Researcher: The target is a bacterial iron-binding zinc finger CDGSH type domain-containing protein. Its surface mixes charges, aromatic rings and exposed loop backbone, so an antibody has to cover greasy patches without burying polar groups unpaired.

The target sequence is: MAGQSPNPSATALTGPTTSTGKSSPARTRPLNAVTLTSATGVTIYDDRSRCAHSGNCTDNLASVFRMGTEPWIDARGAPVADVIRVVKTCPSGALSYTTEAGGEPEEGKRGPRVTVAVDAPYHTRGVQIVSGDGEPYDLRERQTLCRCGGSRNKPFCDGTHWYIGFKHQMGDANSKK

The starting Fv is: VH: EVQLVESGGGLVQPGGSLRLSCAASEFTLSTYFMSWVRQAPGKGLEWVSVINPYGKTFYADSVKGRFTISRDSSKNTLYLQMNSLRAEDTAVYYCAREEPRSGLAYWGQGTLVTVSS VL: DIQMTQPPSPLFASVGDRVTITCRASQSIGSYLAWYQQKPGKAPKLLIYKASKLLSGVPSRFSGSGSETEFTLTISSLQPDDFATYYCQQSYDYQLTFGQGTKVEIK

Predicted structure:
């Protein structure tokens, strides 16, 4: 990022504020957390504060998502269709995209869903998350919710599950494959 | 170019305290997992601590209760407060940007901490 | 604690040699292994992550292979710049552990 945020604030991380008493997680992160990278036909949005560290991007399209290089995203590094396909595999929505046709389409005919992934946060698609005060969090097509209990960015995953060794344990109702 | 510059190392008596700093440039430190790794003279590497973008912290067992990782977003700087220092804490201390499950792609030059009477 | 074991140092080689360095984990770690190069007085430099994935800017003569408990770093044709110490590191568990290092020295 070229300039630093002129007004970084730790108050967003230390507690809720405003008339609703709750800040969206997007409002609590530093102003420069989201980075835009564009090429003809696609703009990639990179919110490092939401990354669940799946590795899908760097593993599957290294010409675009370049570990060890800064800036780490080169939107020109692959055809637009490949960029879109790989961005859609980001479970947390830390990566997202727009095209000239607009934003990411909904999941289409499948409807909203929560997937209970092995040793991982809950993966949601097409689900609006609402605070207890009735205020919605920023809508994103793909989101990850804390399952391990340890996140400092609840309800969203912040990667803590990996650091505390969270393991998928199925009850009787969930023992089927 | 991404740079990480450590400072604050030096000679300290056993039981003493020291605060290390790591100034970051060309990226916003508070949006990444940031780690401390140390290397005793002539020895291998040992991970010490990490802080995530939302302030969640983790420590190696060898330093739990004595070391505190923190950061100051306004100064784009990572810190390691080291208390109750022991001779076995003598090492070069590196700050690094950690990619969980992958590795440490960016390292500072290191700062030497010597704990000796 | 996951222990990482590398062969004894030093490993002697000549420019042009194919060099292999092994790393063994005390338990299965899947493919969550990284390789670093370190020269005297310098910080480690990441070469390989997730066992086989080459970092951008690392020469293609470096490659990594293996999974579970056995891993190998290969330098296909050793260059003068490659005389250094190489560390493996598991990234399966959050408490990262490193091998003790393998120094590649001129024969």
């Amino acid at each position: 990022m070229a300039g630093q945020s002129p007004n970084p604030s730790a108050t967003a991380l230390t507690g809720p504020t405003t008339s609703t008493g709750k800040s969206s997680p997007a409002r609590t992160r530093p102003l420069n957390a989201v980075t835009l990278t564009s090429a003809t036909g696609v703009t990639i949005y990179d919110d490092r504060s939401r990354c669940a560290h799946s590795g899908n991007c760097t593993d599957n399209l290294a010409s675009v998502f370049r570990m060890g290089t800064e800036p780490w995203i080169d939107a020109r590094g692959a055809p637009v269709a490949d960029v879109i396909r790989v961005v859609k595999t980001c479970p947390s929505g830390a990566l997202s995209y727009t095209t000239e046709a607009g934003g990411e389409p909904e999941e289409g005919k499948r409807g909203p869903r929560v997937t209970v992934a092995v040793d991982a946060p809950y993966h949601t698609r097409g689900v609006q998350i609402v605070s207890g005060d009735g205020e919605p969090y920023d809508l994103r097509e793909r989101q990850t919710l804390c399952r391990c209990g340890g996140s400092r960015n609840k309800p969203f995953c912040d990667g803590t599950h990996w650091y505390i060794g969270f393991k998928h344990q199925m009850g009787d109702a969930n023992s089927k494959k | 170019e991404v740079q990480l510059v450590e400072s604050g190392g030096g000679l300290v008596q056993p039981g003493g305290s020291l605060r290390l700093s790591c100034a970051a440039s060309e990226f916003t430190l508070s949006t990444y997992f940031m780690s401390w790794v140390r290397q005793a003279p002539g020895k291998g590497l040992e991970w010490v601590s990490v802080i995530n973008p939302y302030g969640k912290t983790f420590y190696a067992d060898s330093v739990k209760g004595r070391f505190t990782i923190s950061r100051d977003s306004s100064k784009n700087t990572l810190y390691l407060q080291m208390n109750s220092l022991r001779a076995e804490d003598t090492a070069v201390y590196y700050c690094a940007r950690e990619e969980p499950r992958s590795g440490l792609a960016y390292w500072g030059q290191g700062t030497l901490v010597t704990v000796s009477s | 604690d996951i222990q990482m074991t590398q062969p004894p140092s030093p490993l002697f080689a000549s420019v042009g040699d194919r060099v292999t360095i092994t790393c063994r984990a005390s338990q299965s770690i899947g493919s969550y292994l990284a390789w670093y190069q370190q020269k005297p007085g310098k910080a480690p430099k990441l070469l390989i992550y997730k066992a086989s994935k080459l970092l951008s800017g690392v020469p293609s003569r470096f490659s990594g292979s293996g999974s579970e408990t056995e891993f190998t770093l290969t330098i296909s044709s050793l260059q003068p710049d490659d005389f250094a110490t190489y560390y493996c590191q598991q990234s399966y568990d959050y408490q990262l552990t490193f091998g003790q290092g393998t120094k590649v020295e001129i024969k």

Modeller: All structures and binding outcomes here are computed, not measured. Numbering is sequential along each chain. The starting Fv has no reliable docking position.

Researcher: If I introduce VH E98D + VL S91N + VL Y94V, does predicted binding go down?

Modeller: Yes, it drops. Two CDR3 side chains shrink and one grows, but neither design docks convincingly, so contacts cannot say why.

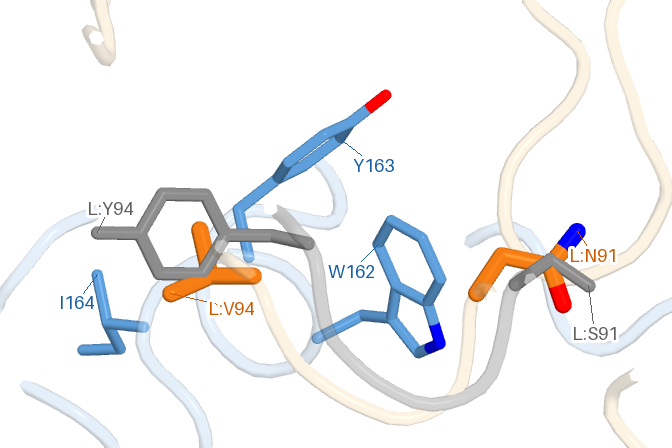
VL Y94V and S91N near target W162, Y163 and I164, with old side chains gray, new ones orange and target residues blue. The close-ups each come from a single predicted structure, whose polar contacts are dashed; the discussion ignores those that don't recur across predictions.

Researcher: Could VH F27W + VL S56D + VL Y94F give a tighter hold?

Modeller: No, the predicted hold stays similar. Two aromatic swaps and an added negative charge leave the placement uncertain.

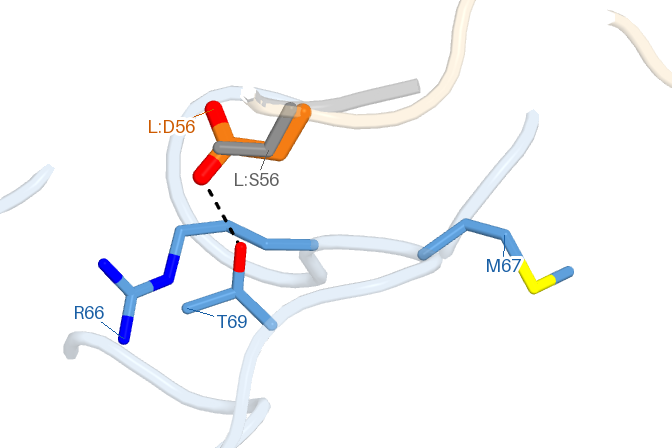
VL S56D with target R66, M67 and T69.

Researcher: Would you expect VH F58I + VL Y94V to destabilise the complex?

Modeller: Yes, it is likely destabilised. Two rings become branched aliphatic groups, again without dependable contacts to interpret.

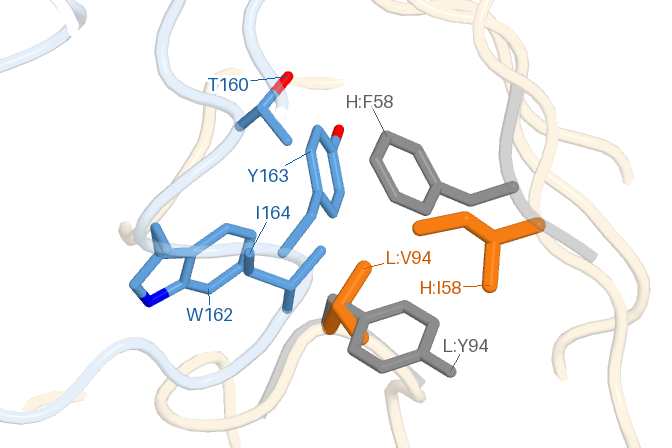
VL Y94V and VH F58I with target W162, Y163 and I164.

Researcher: Sort VH P53V + VH K56S: stronger binder, weaker binder or no change.

Modeller: Weaker, as predicted. CDR-H2 loses a rigid proline and a positive charge. Docking remains unresolved, and the start remains the working design.

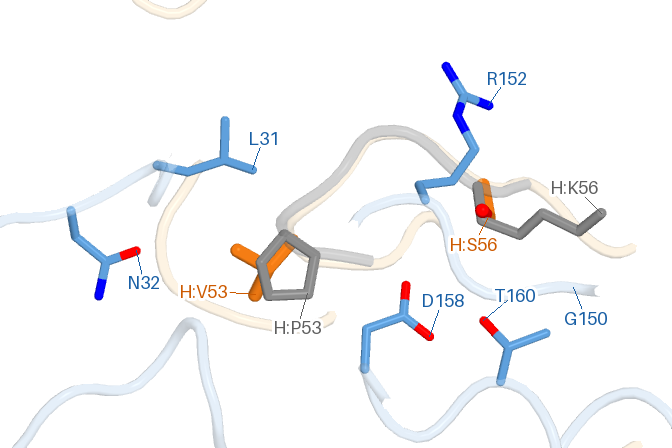
VH K56S and P53V with target G150, R152 and D158.

Researcher: With VH K56R + VH E98D + VH A105T, does binding fall?

Modeller: No, predicted binding rises, and a well-defined complex appears. VH R56 hydrogen-bonds to the backbone of target G150 and lies against target R152 and T160, plausibly helped by its flat, donor-rich guanidinium. In CDR-H3, T105 meets target M67 and G68, while D98 grazes target Y163. The three share the credit and enter the working design.

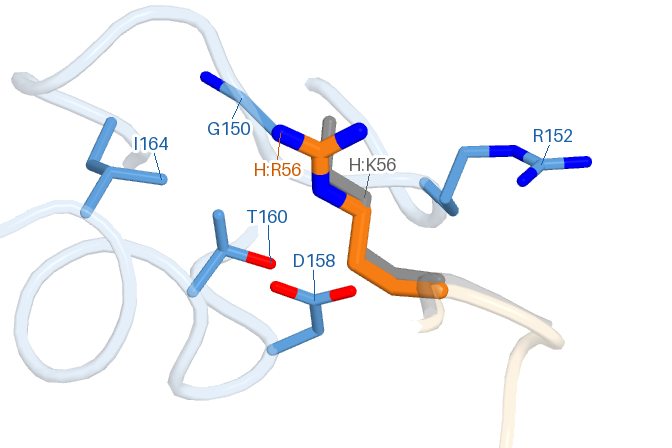
VH K56R with target G150, R152 and T160.

Researcher: Could VH Y54G + VL S91N tighten the hold?

Modeller: No, the modelled hold is far looser, and docking becomes uncertain. VH Y54 was nestled among target R29, S49, R152, N153 and D158, hydrogen-bonding to S49, N153 and the T28 backbone. Glycine offers neither ring nor hydroxyl. VL S91 only brushed target W162, so I suspect the missing tyrosine.

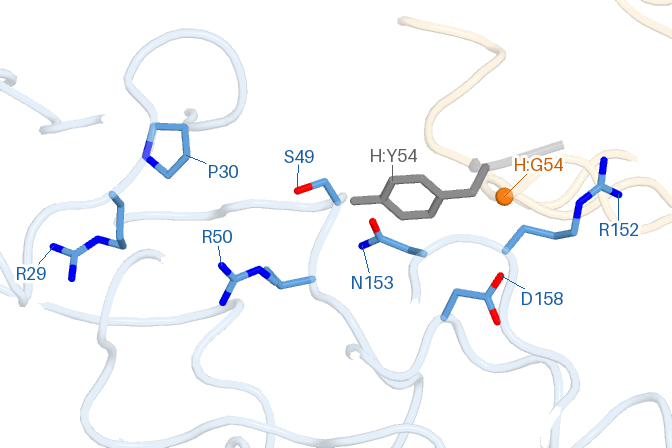
VH Y54G with target R29, S49, R152, N153 and D158.

Researcher: Would VH Y32H + VH R97H destabilise the complex?

Modeller: Yes, probably. VH Y32 rested on target R48, and VH R97 formed a salt bridge with target E70. Histidine is smaller than either and mostly neutral, but with no trustworthy new structure I cannot tell whether either contact matters.

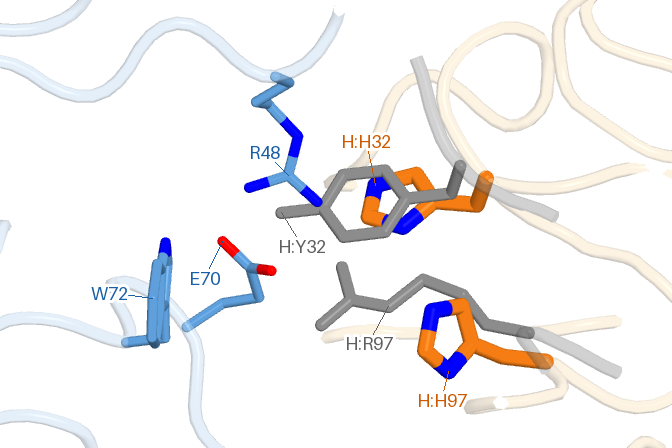
VH Y32H and R97H with target R48, E70 and W72.

Researcher: Which bin for VH Y54K + VL Y94H?

Modeller: Predicted weaker, with no settled placement. Lysine replaces the CDR-H2 ring with a flexible positive chain near target R29 and R152. Histidine puts a more polar ring where VL Y94 covered target W162 and Y163. Either could hurt.

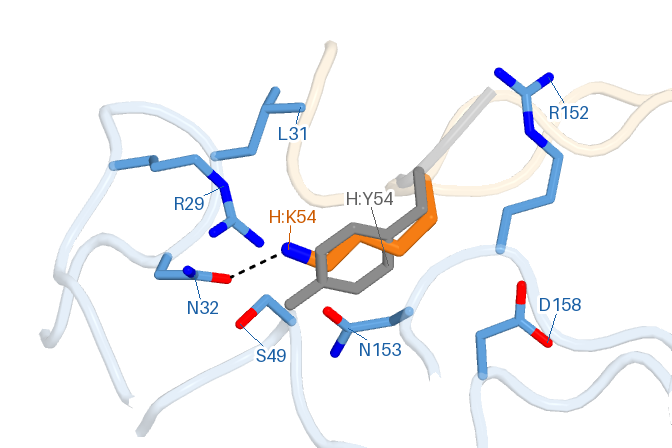
VH Y54K with target R29, R152, N153 and D158.

Researcher: If I introduce VH F58I + VL S91N, does binding go down?

Modeller: No, it is predicted to go up, and both are kept. VH I58 covers target Y163 and I164 as phenylalanine did, while VL N91 has no lasting contact. Elsewhere, VH N52 and D98 gain hydrogen bonds to target T160 and Y163 respectively, and VL Y92 and Y94 release target W162. The interface seems to resettle. Both mutations appeared in weaker combinations earlier, so context matters.

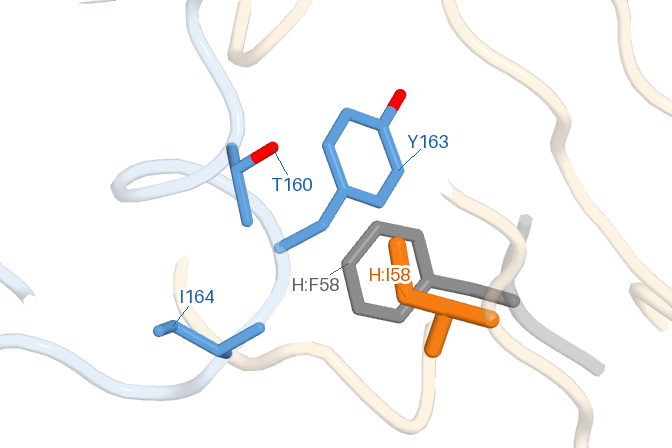
VH F58I with target T160, Y163 and I164.

Researcher: Could VL K53N + VL Y94V improve the grip?

Modeller: No, the predicted grip is much looser, with no clear docking. VL K53 lay against target D59, and VL Y94 spanned target Y163, I164 and G165. Valine may be too short for that stretch, which fits the earlier Y94V results, though it is never tested alone.

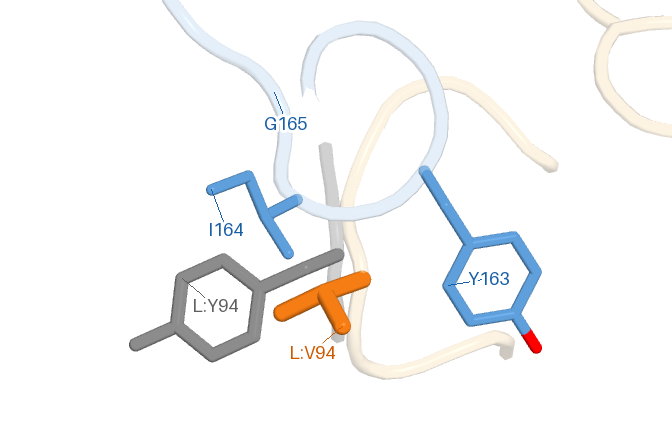
VL Y94V with target Y163, I164 and G165.

Researcher: Do you expect VH G103L + VL K53N to destabilise it?

Modeller: No, it is likely stabilised, and both join the working design. VH L103 reaches target M67, a good hydrophobic partner that glycine did not engage. VL N53 just skims target T58 and D59, and VH D98 gains a hydrogen bond to target H53. Leucine is the plausible contributor, and tolerating K53N points further towards Y94V in the previous trial.

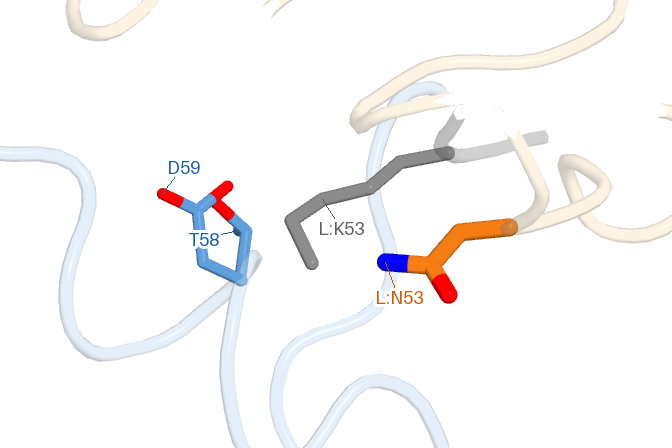
VL K53N with target T58 and D59.

Researcher: Stronger, weaker or unchanged for VH F33W + VH L103A?

Modeller: Much weaker in the prediction, and the defined complex is lost. VH F33 in CDR-H1 fitted against target H53, G159 and Y163, where tryptophan may be too bulky. Alanine also gives up leucine's reach towards target M67.

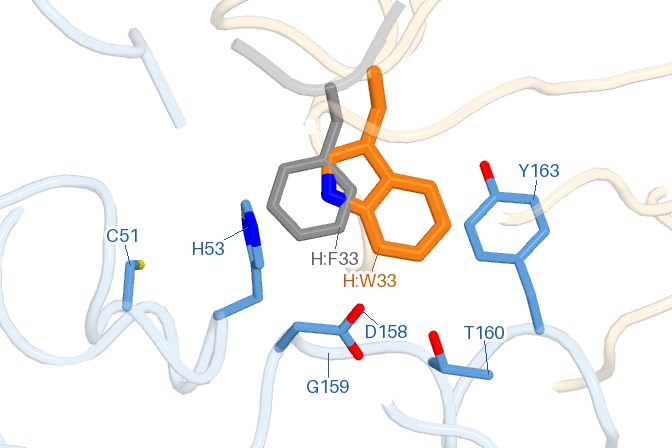
VH F33W with target H53, G159 and Y163.

Researcher: Does binding drop with VH V50M + VH P53Q?

Modeller: No, predicted binding holds steady, so neither is kept. VH M50 touches target Y163 as valine did. VH Q53 hydrogen-bonds to the backbone of target S49 and C51, replacing proline's S49 packing and backbone bond to target R29. VH R101 loses a backbone bond to target H53. Gains and losses may cancel.

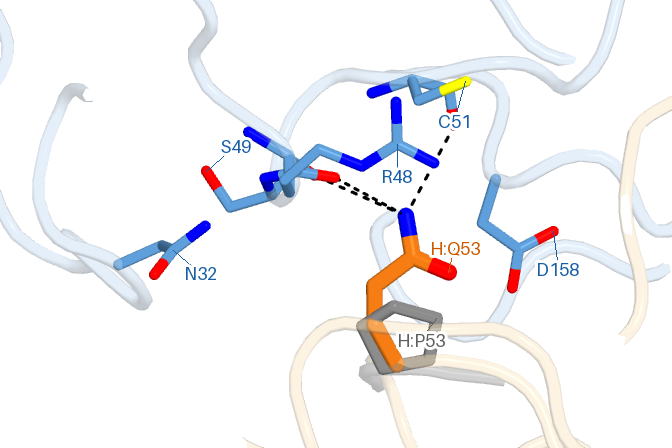
VH P53Q with target S49 and C51.

Researcher: Could VH F33E + VH R97N + VH R101N give a tighter hold?

Modeller: No, a far looser one is predicted, without credible docking. Glutamate puts charge where VH F33 met target H53 and Y163. The asparagines replace VH R97, paired with target E70, and VH R101, which lay along target S54 and W162. Burying a carboxylate could be costly, but the effects cannot be separated.

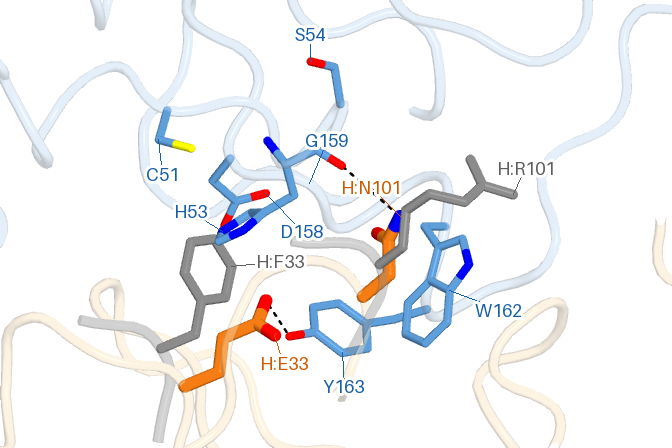
VH F33E and R101N with target H53, S54, W162 and Y163.

Researcher: Would VH Y32Q + VH R97H destabilise the complex?

Modeller: No, it is likely stabilised, and both are kept. Neither new residue holds a steady contact, so the packing on target R48 and the salt bridge to target E70 are dispensable here. VH I58 regains target I164, and VH D98 now bonds to target H53 through its backbone, but contacts do not really explain the gain. The earlier R97H trial differed in both position 32 and background.

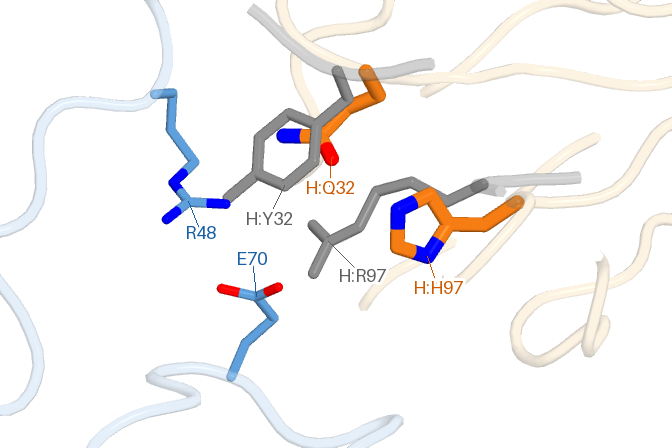
VH Y32Q and R97H with target R48 and E70.

Researcher: How would you sort VH Q32Y + VH F33L?

Modeller: As a weaker predicted binder. The restored VH Y32 only grazes target E70. VH L33 still meets target H53 and Y163, though perhaps less snugly than a flat ring. VH N52 also loses its bond to the backbone of target D158. Either mutation could be responsible.

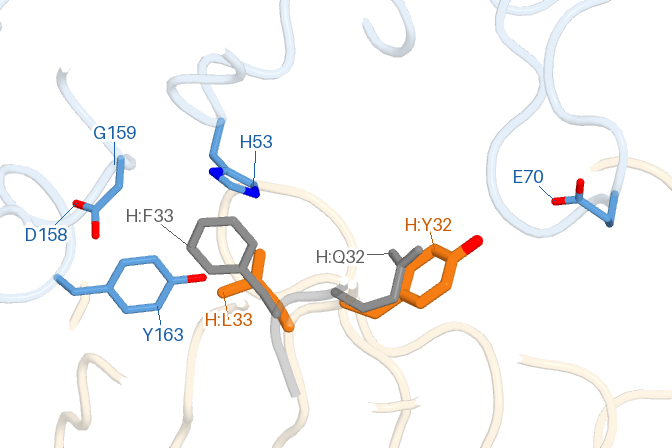
VH F33L and Q32Y with target H53, E70 and Y163.

Researcher: Which design is best overall?

Modeller: The working design, carrying VH Y32Q + K56R + F58I + R97H + E98D + G103L + A105T and VL K53N + S91N. Its modelled interface is well defined, and its predicted binding is far better than the start's.

Its sequence is: VH: EVQLVESGGGLVQPGGSLRLSCAASEFTLSTQFMSWVRQAPGKGLEWVSVINPYGRTIYADSVKGRFTISRDSSKNTLYLQMNSLRAEDTAVYYCAHDEPRSLLTYWGQGTLVTVSS VL: DIQMTQPPSPLFASVGDRVTITCRASQSIGSYLAWYQQKPGKAPKLLIYKASNLLSGVPSRFSGSGSETEFTLTISSLQPDDFATYYCQQNYDYQLTFGQGTKVEIK

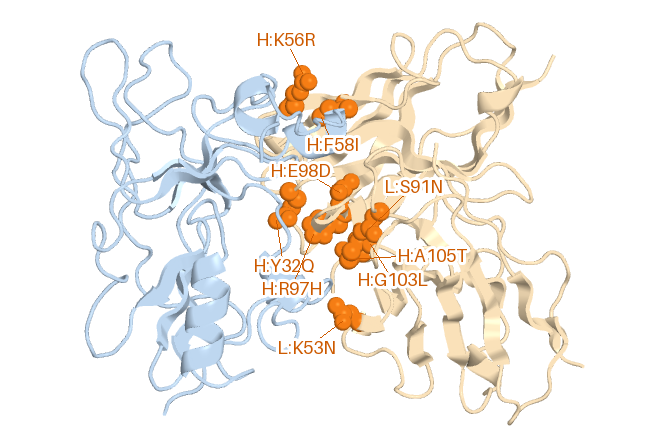
The whole final complex, with the target pale blue, the binder pale orange and side chains that differ from the start as orange spheres.

Researcher: What does this target want from a binder?

Modeller: The predictions favor covering three patches. Around target H53, W162, Y163 and I164, they favor rings at VH 33 and VL 94, hydrophobic side chains at VH 50 and 58, and hydrogen bonds from VH D98 and S102, with VH R101 lying against the tryptophan.

At the polar patch around target R152, N153 and D158, they favor side chains that can hydrogen-bond: VH N52, VH Y54 with its broad ring, and VH R56 reaching the target G150 backbone. Around target M67 and G68, they favor packing from VH L103 and T105, supported by backbone-directed hydrogen bonds from VH Y106 and VL Y49. VL D93 adds a salt bridge to target K167.

They disfavor replacing VH Y54, putting valine or histidine at VL 94, and enlarging, charging or removing the ring at VH 33. The salt bridge to target E70 need not be preserved. Since every trial combines mutations, each single-position preference remains an inference.